Fitting a nanobody to a helical site on RsbW

A protein surface that mixes charged and oily side chains poses two chemical problems at once. Polar groups that lose their water on binding need new partners, while nonpolar groups need a close fit without crowding. The site considered here, on the serine/threonine-protein kinase RsbW from Nocardioides scoriae, is such a surface, and the binder is a nanobody. All structures and outcomes below are computed predictions, and none comes from a binding experiment.

Target sequence: MTSTSVVTPEGPTVSNRPDVELRLPAESAYVAVLRMTTAGLAARLDFTLDDIEDLRMAVGEACALVLEHASARGDLRASFDLSDGSIRVSISADSEPGSEPDSDSFGWQVLTALTSDVRTHREGALLWVSFTVRSSITA

Starting nanobody: EVQLVESGGGLVQAGESLRLSCAASGSVFSEGPVGWYRQPPGKQREGVAAIISYDKKIYAESVKGRFAISKANAKNTVYLQMNSLRPEDTAVYYCKVNVGLEEYWGQGTQVTVSS

In silico complex, binder last:
Amino acid sequence: MTSTSVVTPEGPTVSNRPDVELRLPAESAYVAVLRMTTAGLAARLDFTLDDIEDLRMAVGEACALVLEHASARGDLRASFDLSDGSIRVSISADSEPGSEPDSDSFGWQVLTALTSDVRTHREGALLWVSFTVRSSITA
Amino acid sequence: EVQLVESGGGLVQAGESLRLSCAASGSVFSEGPVGWYRQPPGKQREGVAAIISYDKKIYAESVKGRFAISKANAKNTVYLQMNSLRPEDTAVYYCKVNVGLEEYWGQGTQVTVSS
């Protein structure tokens, strides 16, 4: 990691462990659990009701991106890192080899419109999508 | 409890237009994101268009320039204007709204575009 982090004062002592983790079956029925958990965590932050609704939509679209290419058997995973006025969400599923999220898709466009620092990568068989949402009050 | 009813679907030829309507049982379309989704035959449901915070409009790339989402809060209705329709736009179209912690979907309206 050699990009711009050398001058950033951001959390050099932060835990390597996310604040909240979930592991669920990779089925659309369990996406509601992720949306509910996200709303509950955001309620502990200084988020407006509109921010929470937008975040729930972003989580749903991110789940759809990783599940589109999900392998026959695997998990849907999510992790959440909470900061003052912001939340970073990472969502992953086991995916078909060689698949990538479509950056022209509706879901990608929703994520980039509602959130910041949208990233994807593969880690073995896992395809994951991550993004950050800040409260509109703190912006 | 929110009820959503889509209407305006039908059979049309490629190149023609349709306007879908989604009527709500209450004043809900100013409370959060509203959107149109579609399920093509044998495929997963996919997003088409949405209105999000600050009345910003988002479209799937495949429909940009052809479809337009709008809402009339006084009428509790969201619209999808679909121009220059193509056979690949054939699907059941659903509207969705988020109200509080709940997500509400309509029952769907069939759009069939023949070549």

Residues are numbered sequentially along each chain, without an antibody numbering scheme. The target's helices present acidic D50, E53, D54 and E61, basic R35 and R56, polar Q109, and nonpolar M57, F106, V110, A113 and L114. Each variant is made from, and compared with, the best design so far, called the parent sequence.

The first variant is E31D/P33V/S53T, and its predicted effect is strongly negative. In the parent sequence, binder E31 grazes target E53, P33 in CDR1 rests against target E53 and M57, and S53 in CDR2 hydrogen-bonds to target D54. Valine and threonine both branch close to the backbone and may crowd these contacts. However, the variant has no reliable modelled position on the target, so the cause remains open.

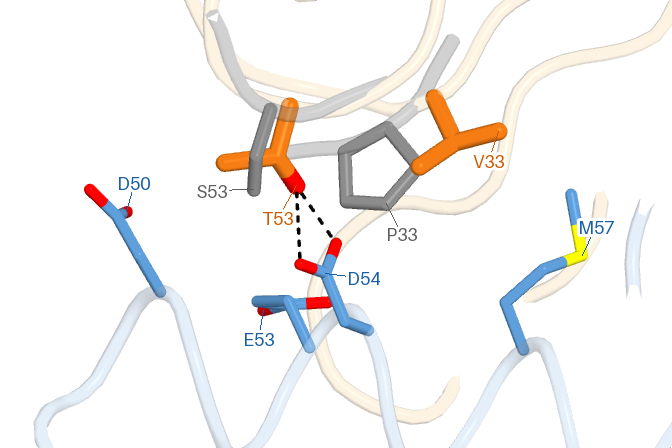
P33V and S53T beside target D50, E53, D54 and M57, with old side chains in gray, new ones in orange and target residues in blue. Each close-up shows one of several predicted models, with close polar atoms joined by dashes; only those that persist from model to model count as bonds in the text.

With A50H, predicted affinity decreases sharply. The methyl group of binder A50, in CDR2, lies against target F106, and the histidine variant cannot be placed with confidence. Because this is a single replacement, it suggests that there is too little room here for a polar ring.

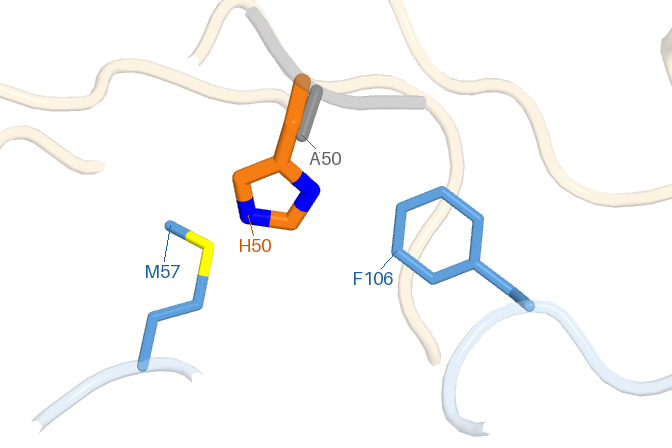
A50H with target M57 and F106.

K56L, also in CDR2, is predicted to destabilize the complex. Lysine and leucine alike only brush target A113, so the added hydrophobicity finds little to bury. Meanwhile binder I58 loses its contact with target F106, which may account for the decline.

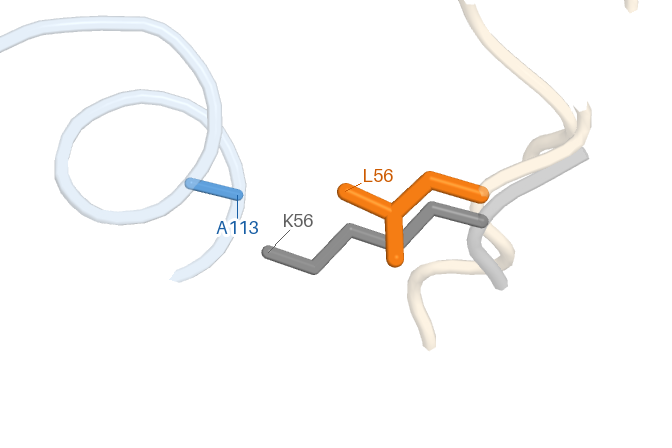
K56L near target A113.

For P33A/K56T/K57L/I58V, predicted binding is much weaker. Binder K57 has no lasting contact and K56 very little, but P33 meets target E53 and M57, and I58 spans target F106, Q109, V110 and A113. Trimming both could remove useful nonpolar surface, although no dependable complex emerges to show which replacement matters.

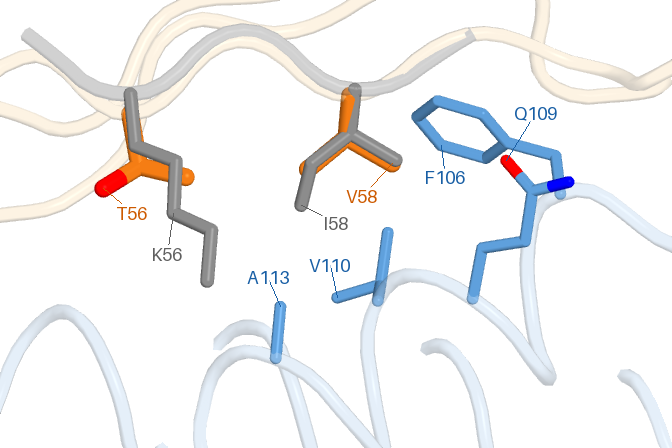
I58V and K56T with target F106, Q109, V110 and A113.

S53D/Y54N/G100F has a negative predicted effect. Binder Y54 makes no steady contact, whereas S53 bonds to target D54, and the backbone of G100 in CDR3 bonds to target E53 and R56. Aspartate at binder position 53 would face a like charge, and phenylalanine would restrict a flexible glycine backbone. Both explanations are tentative, since the variant's placement is uncertain.

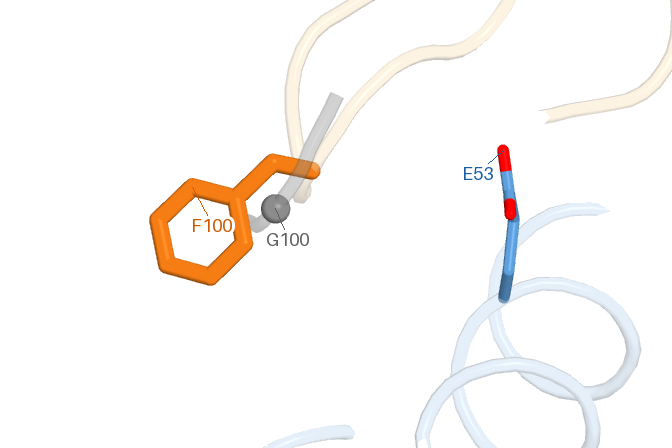
G100F next to target E53.

Y59I lowers predicted affinity. Binder Y59, in CDR2, only skims target F106 and Q109, yet the isoleucine variant yields no trustworthy binding arrangement. Such light contacts do not explain the result; the tyrosine may help support the loop.

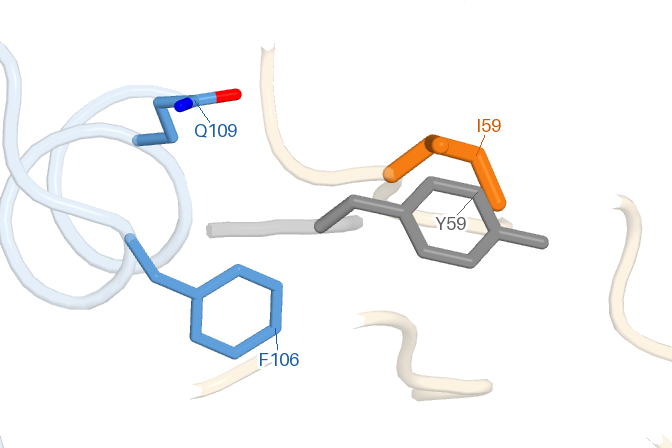
Y59I with target F106 and Q109.

With Y54S, predicted binding is stronger. The binder's tyrosine has no steady partner, and the serine makes only glancing contact with target D54. The clearer change is next door, where binder S53 gains contact with target D50 and a backbone hydrogen bond to target D54, although binder I52 leaves target M57. Removing the ring plausibly lets CDR2 settle against the acidic helix. This variant becomes the parent sequence.

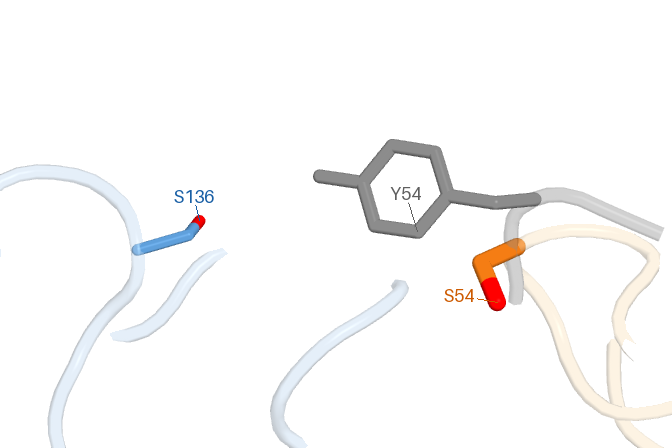
Y54S, shown with target S136.

P33L/Y59M/E103L is predicted to destabilize the complex severely, and no reliable structure results. It replaces the binder proline lying against target E53 and M57 and the tyrosine near target F106 and Q109. It also removes the salt bridge from E103, in CDR3, to target R35. Leucine cannot pair with arginine's charge, which is one likely cost among these changes.

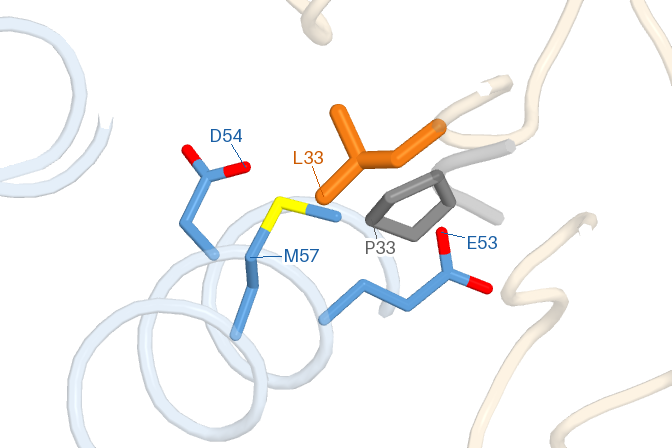
P33L with target E53, D54 and M57.

The predicted effect of I58W/Y59Q/L101M/E103D is also strongly negative. Binder Y59 and L101 make only light contacts, the latter with target M36 and R56. Tryptophan may be too large for the place I58 fills among target F106, Q109, V110 and A113, and aspartate at binder position 103 may fall short of target R35. Without a credible complex, neither idea can be checked.

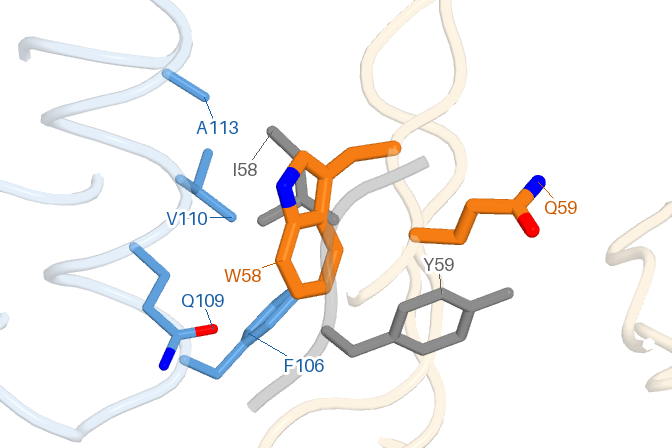
I58W and Y59Q with target F106, Q109, V110 and A113.

For G32A/I52Y/I58V, predicted affinity increases. In CDR2, binder I52 touches only target L114, whereas Y52 reaches target M57, V110 and L114. The shorter V58 gives up target A113 but keeps F106, Q109 and V110, and A32 loses glycine's faint contact with target E53. Binder S54 now hydrogen-bonds to target D54 through both backbone and side chain, and binder K56 bonds to the backbone of target A113.

These gains appear to outweigh the loss of binder Y37's bond to target E61, binder S53's side-chain bond to target D54, and binder A60's contact with target F106. A broad ring beside a smaller valine may fit the nonpolar patch better, but no replacement is isolated. All three pass into the parent sequence.

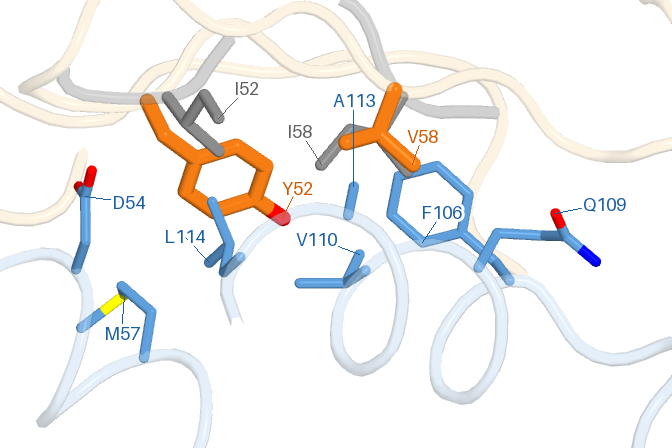
I58V and I52Y with target D54, M57, F106, Q109, V110, A113 and L114.

S53H/K56W/V58T makes predicted binding far weaker. In the parent sequence, binder S53 sits close against target D50, E53 and D54, K56 engages target A113 and L114, and V58 covers target F106, Q109 and V110. The new rings could crowd the interface, and threonine brings a hydroxyl to a largely oily surface. The variant's position is too uncertain to separate these possibilities.

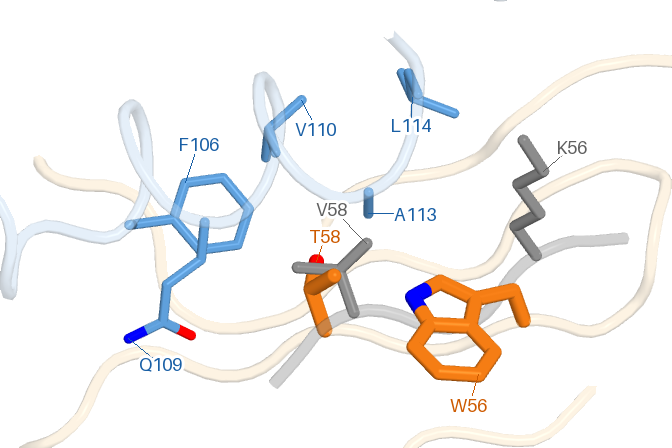
V58T and K56W with target F106, Q109, V110, A113 and L114.

V58F causes a large decrease in predicted affinity. The binder's phenylalanine keeps target F106 and V110 and trades Q109 for A113 and L114, which looks attractive locally. But binder S53 loses target D50, and both S53 and S54 lose their backbone bonds to target D54. The ring probably levers CDR2 away from the acidic helix, so nonpolar contact here comes at a price along the loop.

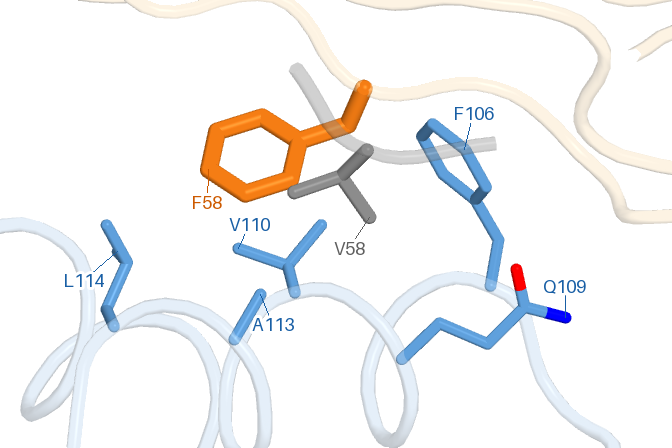
V58F among target F106, Q109, V110, A113 and L114.

P33V/S54P/V58I/L101Y is predicted to destabilize the complex greatly. Proline has neither a backbone NH nor a hydroxyl, so it cannot reproduce binder S54's bonding to target D54. The other replacements alter P33 against target M57, V58 against the patch around target F106, and L101, which now rests on target R35 and M36. No convincing complex is modelled, and the loss cannot be assigned to one change.

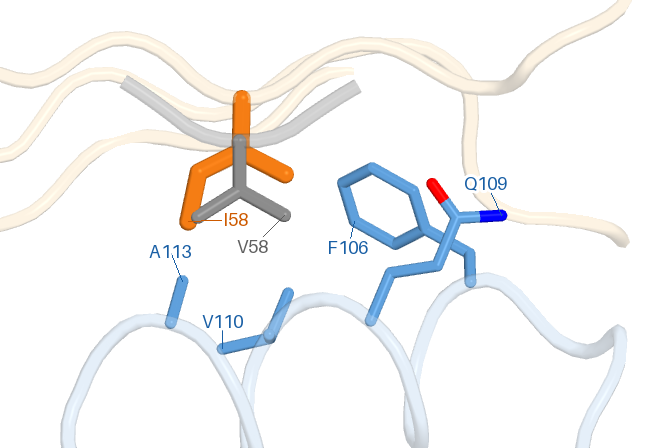
V58I with target F106, Q109, V110 and A113.

With Y52L/S53N/G100P, the predicted effect is strongly negative. Binder L52 retains target M57 and L114 but misses V110. N53 keeps target D50 and the backbone bond to D54 but loses E53, while P100 preserves the backbone bond to target R56. Elsewhere, binder K56 leaves target L114 and binder N98 leaves target M57. New bonds from binder Y37 to target E61 and from binder V99 to target R56, and a contact between binder E61 and target D104, apparently do not compensate. Thinner coverage of the nonpolar surface is a reasonable explanation.

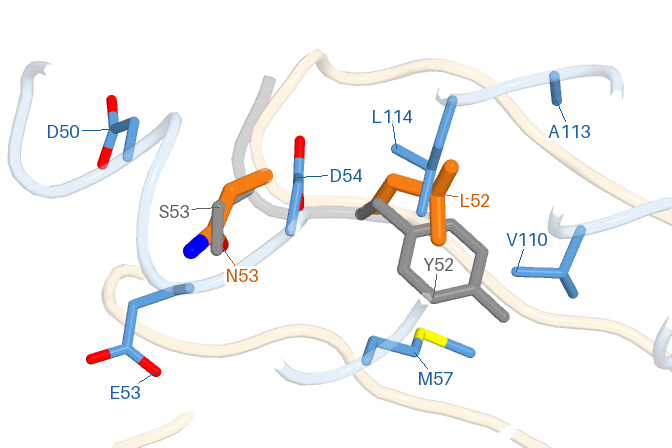
Y52L and S53N with target D50, E53, D54, M57, V110, A113 and L114.

For P33S/A50S/N98D/L101G, predicted binding is stronger. Binder S33 and S50 maintain their predecessors' contacts with target M57 and F106, respectively. In CDR3, D98 keeps asparagine's contact with target M57 and adds a salt bridge to target R35, though it also lies near the like charge of target E53. G101 gives up leucine's packing against target R35 and M36, only grazing R35 and R56. Binder S53 gains a hydrogen bond to target D50, while binder K56 loses its bond to target A113. The new charge pair is a plausible benefit, but the replacements share the credit and are all carried forward.

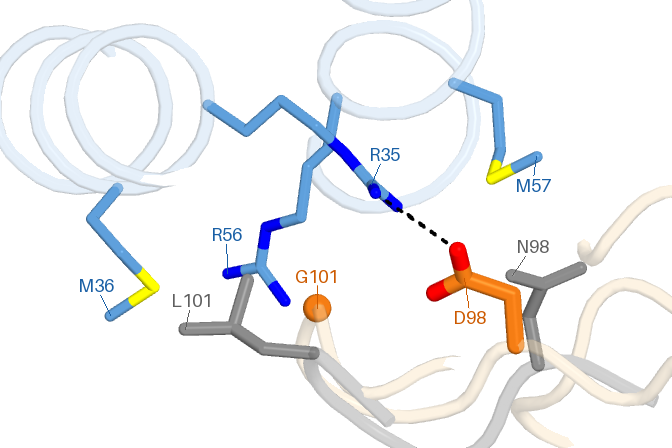
N98D and L101G with target R35, M36, R56 and M57.

This variant is the best design overall, differing from the start by G32A/P33S/A50S/I52Y/Y54S/I58V/N98D/L101G. Its interface is modelled with confidence, and its predicted binding is far stronger than that of the starting nanobody.

Final sequence: EVQLVESGGGLVQAGESLRLSCAASGSVFSEASVGWYRQPPGKQREGVASIYSSDKKVYAESVKGRFAISKANAKNTVYLQMNSLRPEDTAVYYCKVDVGGEEYWGQGTQVTVSS

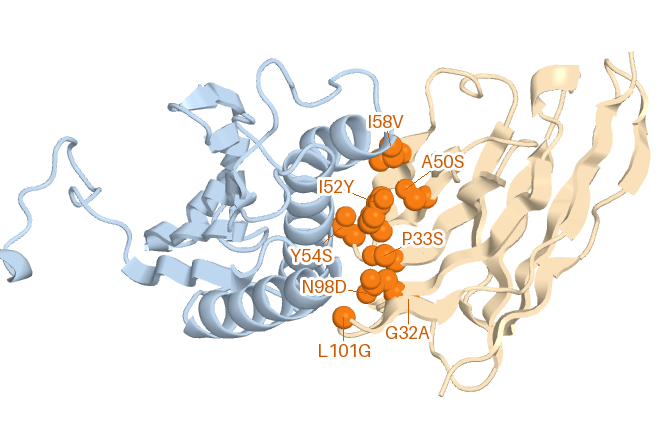
The final complex, with the target in pale blue, the binder in pale orange and side chains that differ from the start as orange spheres.

The predictions favor an interface carried mainly by CDR2. Tyrosine at binder position 52 covers target M57, V110 and L114, and a compact valine at 58 meets target F106, Q109 and V110. Small serines at binder positions 53 and 54 supply hydrogen bonds to target D50 and D54, and serines at 33 and 50 fit against target M57 and F106. From CDR3, acidic side chains at 98 and 103 pair with target R35. Several of these preferences rest on combined replacements and are therefore provisional.

The single replacements give the clearest guidance on what to avoid in the binder: the predictions disfavor histidine at 50, tyrosine at 54, phenylalanine at 58, leucine in place of K56 and isoleucine in place of Y59. Overall, they favor covering the target's nonpolar patch without bulk that pushes CDR2 away from its acidic helix.